A phenylalanine in a loop, beside a set of strands bearing both aromatic and acidic side chains, marked the site studied here on RraB, the ribonuclease E inhibitor from Motilimonas. The binder was a 115-residue nanobody. All structures were modelled, and every statement about binding was a prediction from those models, not a measurement.

Target sequence: MNMESIPKDADGMSLINLREHGSNLSKPMEIDFFVAVPNPEIGALLKPLIEPLGFECSLEQDEETSDWTLYCFILVIPAYATIIDIQKRLNDISNPYGAKSDGWGTFGNASLAGELFKADS

Starting nanobody: EVQLVESGGGLVQAGESLRLSCAASGSTSGIAKMGWYRQPPGKQREGVAAISINGRTTYAESVKGRFAISKANAKNTVYLQMNSLRPEDTAVYYCKVLKGNDFYWGQGTQVTVSS

Co-folded model of the target and the binder:
Amino acid sequence: MNMESIPKDADGMSLINLREHGSNLSKPMEIDFFVAVPNPEIGALLKPLIEPLGFECSLEQDEETSDWTLYCFILVIPAYATIIDIQKRLNDISNPYGAKSDGWGTFGNASLAGELFKADS
Amino acid sequence: EVQLVESGGGLVQAGESLRLSCAASGSTSGIAKMGWYRQPPGKQREGVAAISINGRTTYAESVKGRFAISKANAKNTVYLQMNSLRPEDTAVYYCKVLKGNDFYWGQGTQVTVSS
């Protein structure tokens, strides 16, 4: 599932890099997907539209650029198709409001990642 | 492009506390998550705690209830409060930052807990 079938575009290379640094792409991984929003009001509008899809979202302003981003957290098995599908779904929801999917990021799930998936209680 | 500087390590007795700091500088826009990892003597590096931009925290089971991660957004700084330290907490502690989908690591700070 992680073999030769991972395309070598930007998303695929990120997954390959995660695997090369010890992540297991067949197990759940904590991932933040980014939605660039034009202003905080659009971010607040999008949050309740996105969260029912299984995300926990947080609207934040970058202190250096003043740009607004909706950070959409999800715990998911990071198959390439899943990563692509999530970004498409976020775009489909966001584009009508002038917002867009703007990439994704993760610490991976190497050795301790499963322990890091436990939410602070 | 991001430089990370850890501080606050040292030698302490079991049961004592330390507070580690990691200050991020340089191109710090787009930091989504900051965290602490440690490498015990002769062992692989392991995750300790992480904090997301929205304040959500996660902890390794071995430190839960003893360690607390926090951040100061205005300072681009993450902290690790380590209470009830044990000899097995002896390690080099590293700060890790997620910016976009790239990682950045600090140089590490030594924590030694003697019995």

Numbering ran sequentially along each chain, with no antibody scheme. At the start, that phenylalanine, target F107, lay against binder K33, A50, K96, L98 and F103. Each variant was built on the best design so far, the incumbent, and compared with it.

## Variant 1: I53R

The I53R variant was predicted to bind less strongly than the incumbent. In CDR2, I53 had rested against target E60 and Y71. The variant could not be placed reliably, so its contacts offered no explanation.

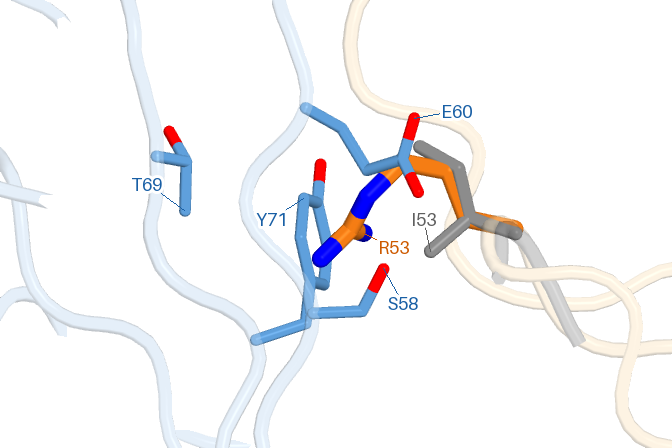
I53R laid onto the earlier pose near target S58, E60, T69 and Y71, with the old side chain gray, the new one orange and target residues blue. The close-ups each come from a single predicted structure, whose polar contacts are dashed; some don't hold up in repeat predictions, and the text doesn't count them.

## Variant 2: G100R and N101S

Introduced together into CDR3, G100R and N101S produced a predicted gain in binding. Both original residues had only grazed the target around W104 and G105. Now R100 formed a salt bridge with target D102, and S101 hydrogen-bonded to the backbone of target W104. Either could have helped, and both were carried forward.

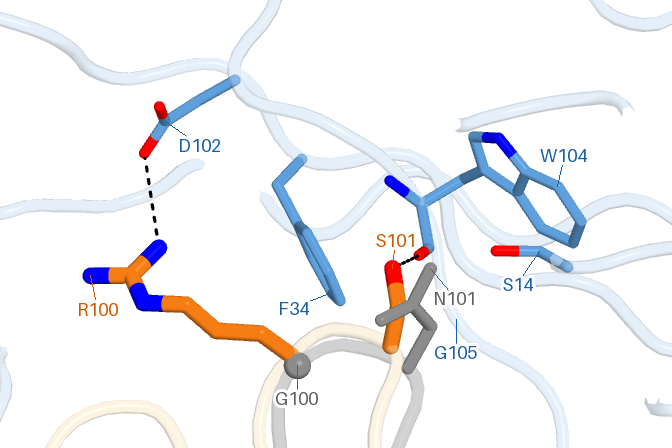
G100R and N101S with target S14, F34, D102, W104 and G105.

## Variant 3: G35L

Once G35L was made, the binder was expected to grip more loosely than the incumbent. G35, in CDR1, had brushed target F107, but leucine found no stable partner. The pose shifted: CDR1 gained backbone hydrogen bonds to target D62, while binder A50 and K96 lost their packing against F107. The extra bulk probably disturbed the fit around that ring.

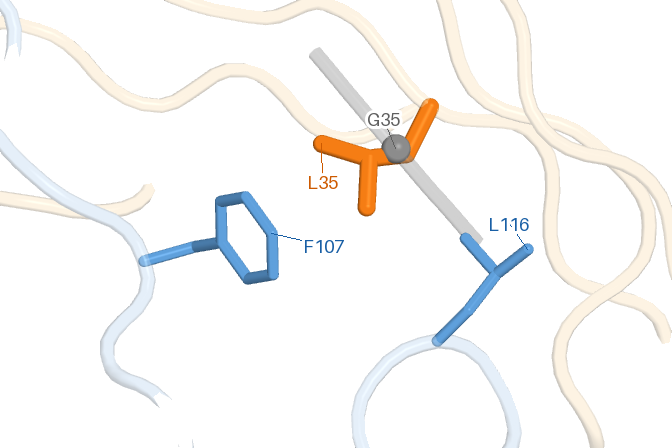
G35L with target F107 and L116.

## Variant 4: A32L

The A32L variant was predicted to bind more avidly than the incumbent. In the incumbent, this CDR1 alanine lay against target Y71, whereas leucine reached D32 and F34 as well. The larger nonpolar side chain plausibly covered the aromatic patch better. The pose also shifted, drawing binder I53 away from target E60 and Y71 and giving the backbone of binder G30 a hydrogen bond to E60. A32L was kept.

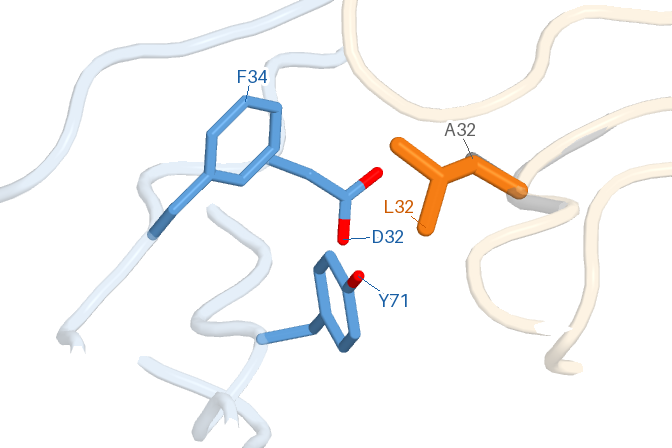
A32L with target D32, F34 and Y71, the old binder laid onto the new pose.

## Variant 5: N54G and R100G

The binder bearing N54G and R100G fell far short of the incumbent in predicted binding. N54, in CDR2, had hydrogen-bonded to target E56. R100 had by now lain against target F34 and Y71, hydrogen-bonded to T69, Y71 and the D102 backbone, and paired with the D102 carboxylate. The glycines retained almost none of this, and the pose moved. The cost could not be divided between the replacements.

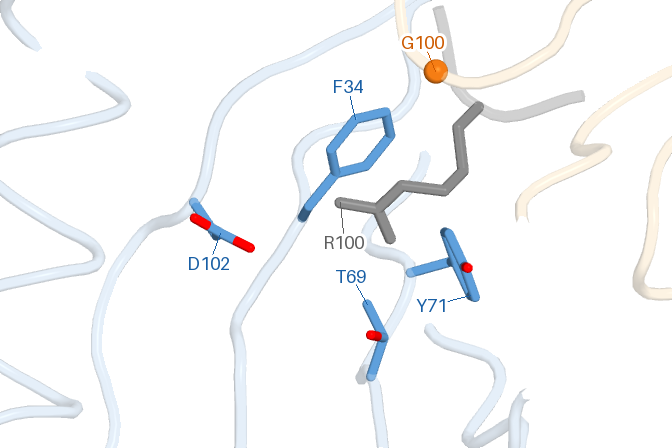
R100G with target F34, T69, Y71 and D102.

## Variant 6: S101D

The S101D variant was computed to bind far less strongly than the incumbent. Aspartate lost the serine's hydrogen bond to the backbone of target W104 and hardly met the surface. The salt bridge between binder R56 and target E30 also disappeared. Negative charge on an already acidic site may have compounded the loss.

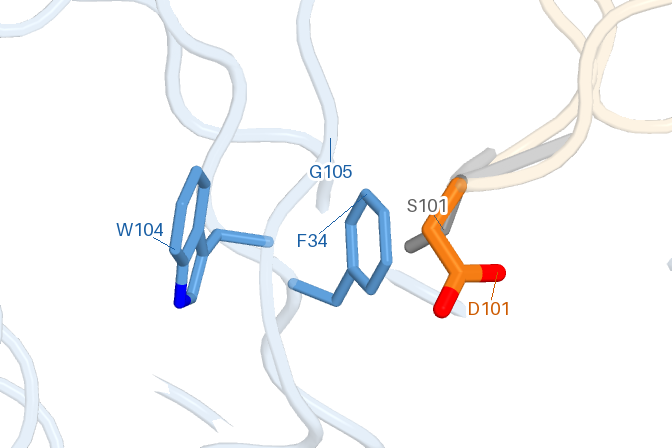
S101D with target F34, W104 and G105.

## Variant 7: T28V and S29P

Introduced into CDR1, T28V and S29P produced a large predicted loss in binding. The backbone hydrogen bond from T28 to target E63 vanished, and position 29 moved from target D62 to E63 and E64. Binder G30 and R100 lost hydrogen bonds to target E60 and Y71, respectively. Proline restricts the backbone and may have reshaped the loop, but neither replacement was tried alone.

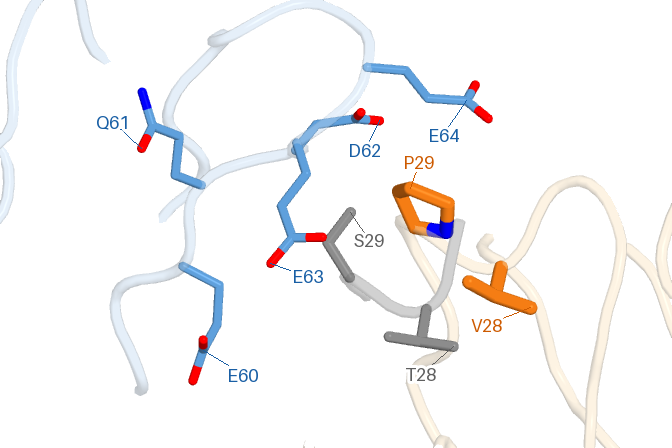
T28V and S29P with target E60, Q61, D62, E63 and E64.

## Variant 8: F103L

With F103L made, the binder was expected to grip more tightly than the incumbent. Leucine at this CDR3 position lay against target F107, as phenylalanine had. Elsewhere, binder L98 regained target G105, and binder S27 and S29 hydrogen-bonded to target E64 and the E63 backbone, although R100 lost its bond to the D102 backbone. The smaller side chain perhaps let the loops settle better. F103L joined the incumbent.

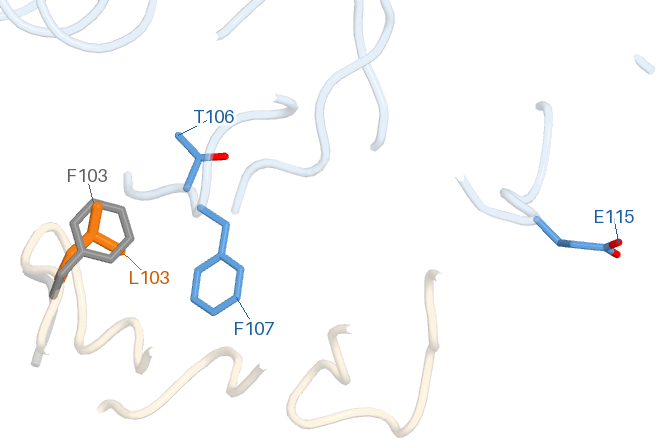
F103L with target T106, F107 and E115.

## Variant 9: S101G

The S101G variant was predicted to bind less avidly than the incumbent. The hydrogen bond to the backbone of target W104 disappeared, and the pose shifted. Since glycine added neither charge nor bulk, this suggested that the serine itself was useful.

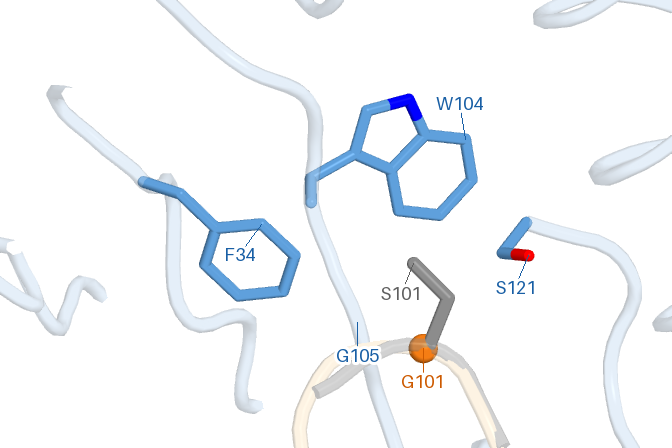
S101G with target F34, W104, G105 and S121.

## Variant 10: K96E

The binder bearing K96E underperformed the incumbent in predicted binding. K96, in CDR3, had both leaned on target F107 and hydrogen-bonded to its backbone. Glutamate kept only the packing, probably because a carboxylate cannot replace lysine as a hydrogen-bond donor.

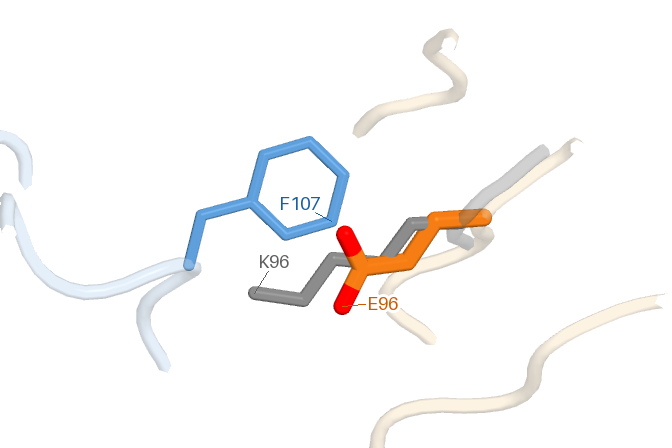
K96E with target F107.

## Variant 11: L98M

The L98M variant was modelled as binding less strongly than the incumbent. Methionine met the same target residues as this CDR3 leucine, G105, T106 and F107, and polar contacts were even gained elsewhere. The contacts did not explain the loss, though branched leucine may have fitted more snugly.

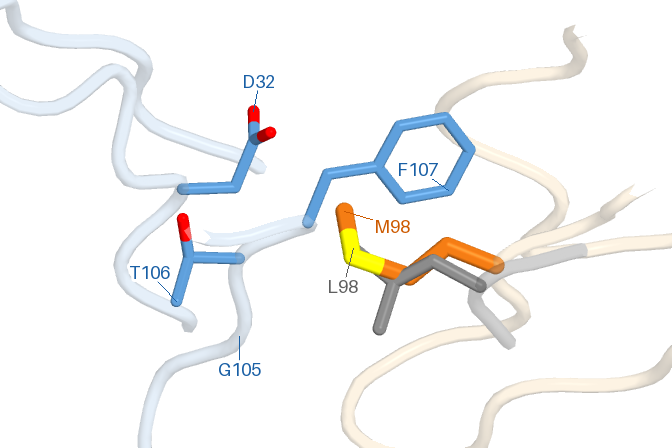
L98M with target D32, G105, T106 and F107.

## Variant 12: K96Y

Introduced into the incumbent, K96Y produced a large predicted loss in binding. Like glutamate, tyrosine stayed against target F107 without bonding to its backbone. Binder N54 and R56 also lost their packing against target E56 and F73. Both replacements pointed to the value of the lysine's amino group, and the ring's bulk may have cost more.

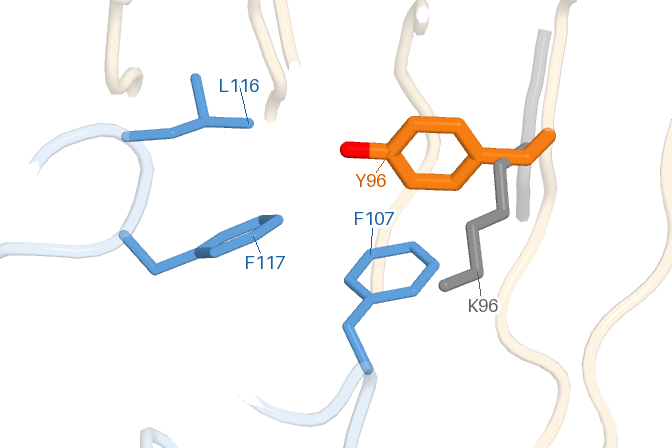
K96Y with target F107, L116 and F117.

## Variant 13: S101W

Once S101W was made, the binder was expected to hold the target more loosely than the incumbent. Tryptophan reached target F34 but gave up the hydrogen bond to the W104 backbone, and binder R100 lost its packing against target Y71. Every replacement of S101 had broken that bond, which new aromatic contact apparently did not repay.

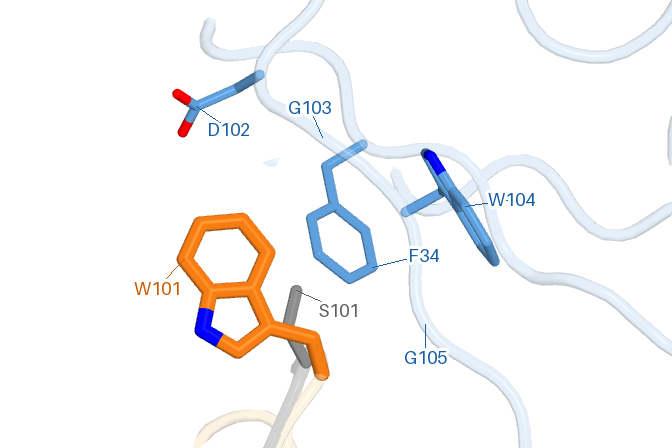
S101W with target F34, D102, G103, W104 and G105.

## Variant 14: T57S

The T57S variant was predicted to bind about as well as the incumbent, which stayed in place. Neither residue held a lasting target contact at this CDR2 position, so removing a methyl group probably mattered little.

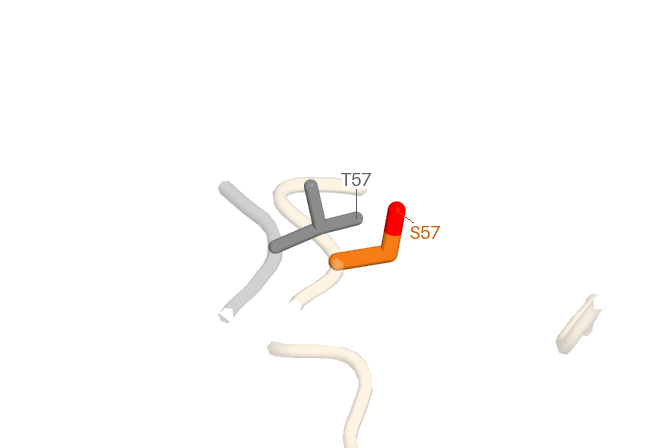
T57S, with no target residue close enough to be drawn.

## Variant 15: R56Y and R100I

The binder bearing R56Y and R100I did far worse than the incumbent in predicted binding. R56, in CDR2, had rested on target F73, while R100 had engaged target F34, T69, Y71 and D102. No dependable pose emerged. Removing both positive charges from an acidic site was a plausible cause, with neither replacement isolated.

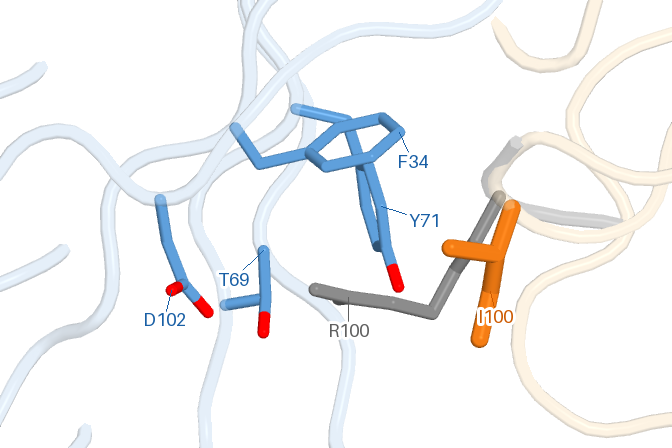
R100I with target F34, T69, Y71 and D102.

## Variant 16: T58I

The T58I variant was computed to bind about as strongly as the incumbent. This CDR2 threonine had only skimmed the target, whereas isoleucine lay against target L112, A113 and F117. Other polar contacts formed, but the bond from binder G30 to target E60 was lost. The changes may have cancelled, and T58I was not kept.

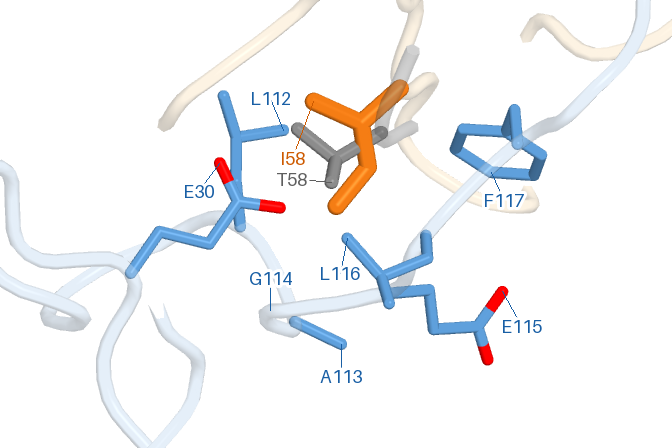
T58I with target E30, L112, A113, G114, E115, L116 and F117.

## The final design

The best design was variant 8, carrying A32L, G100R, N101S and F103L. It was predicted to bind far better than the starting nanobody, with a confidently modelled interface.

Final sequence: EVQLVESGGGLVQAGESLRLSCAASGSTSGILKMGWYRQPPGKQREGVAAISINGRTTYAESVKGRFAISKANAKNTVYLQMNSLRPEDTAVYYCKVLKRSDLYWGQGTQVTVSS

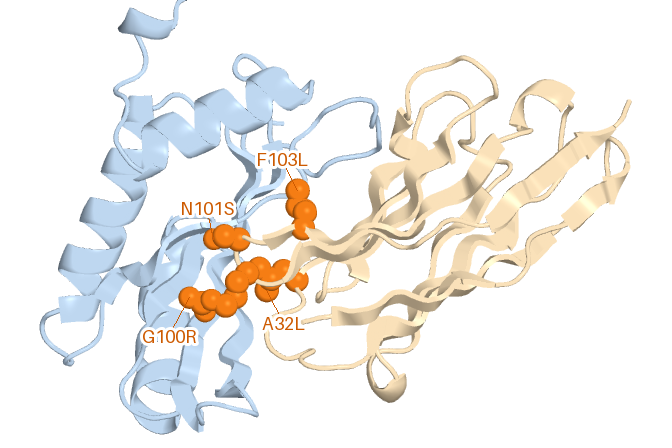
The final complex, with the target pale blue, the binder pale orange and side chains differing from the start as orange spheres.

## What the target wanted

The predictions favored a close fit around target F107, supplied by binder K33, Y37, A50, K96, L98 and L103. Lysine at 96 added a backbone hydrogen bond, and leucine was preferred to methionine at 98 and to phenylalanine at 103.

Over target F34 and Y71, they favored leucine at binder position 32. The best designs also had R100 reaching target D102, though it was never changed alone, and a small hydroxyl side chain at 101 bonding to the W104 backbone. Binder K33, N54 and the CDR1 stretch from S27 to G30 met the target's acidic E30, E56 and E60 to E64.

The predictions disfavored bulk at binder position 35, arginine at 53, and acidic or aromatic replacements at 96 and 101. Both paired changes that removed R100 fared very poorly, as did T28V with S29P. Positions 57 and 58 tolerated the replacements tried, without predicted benefit.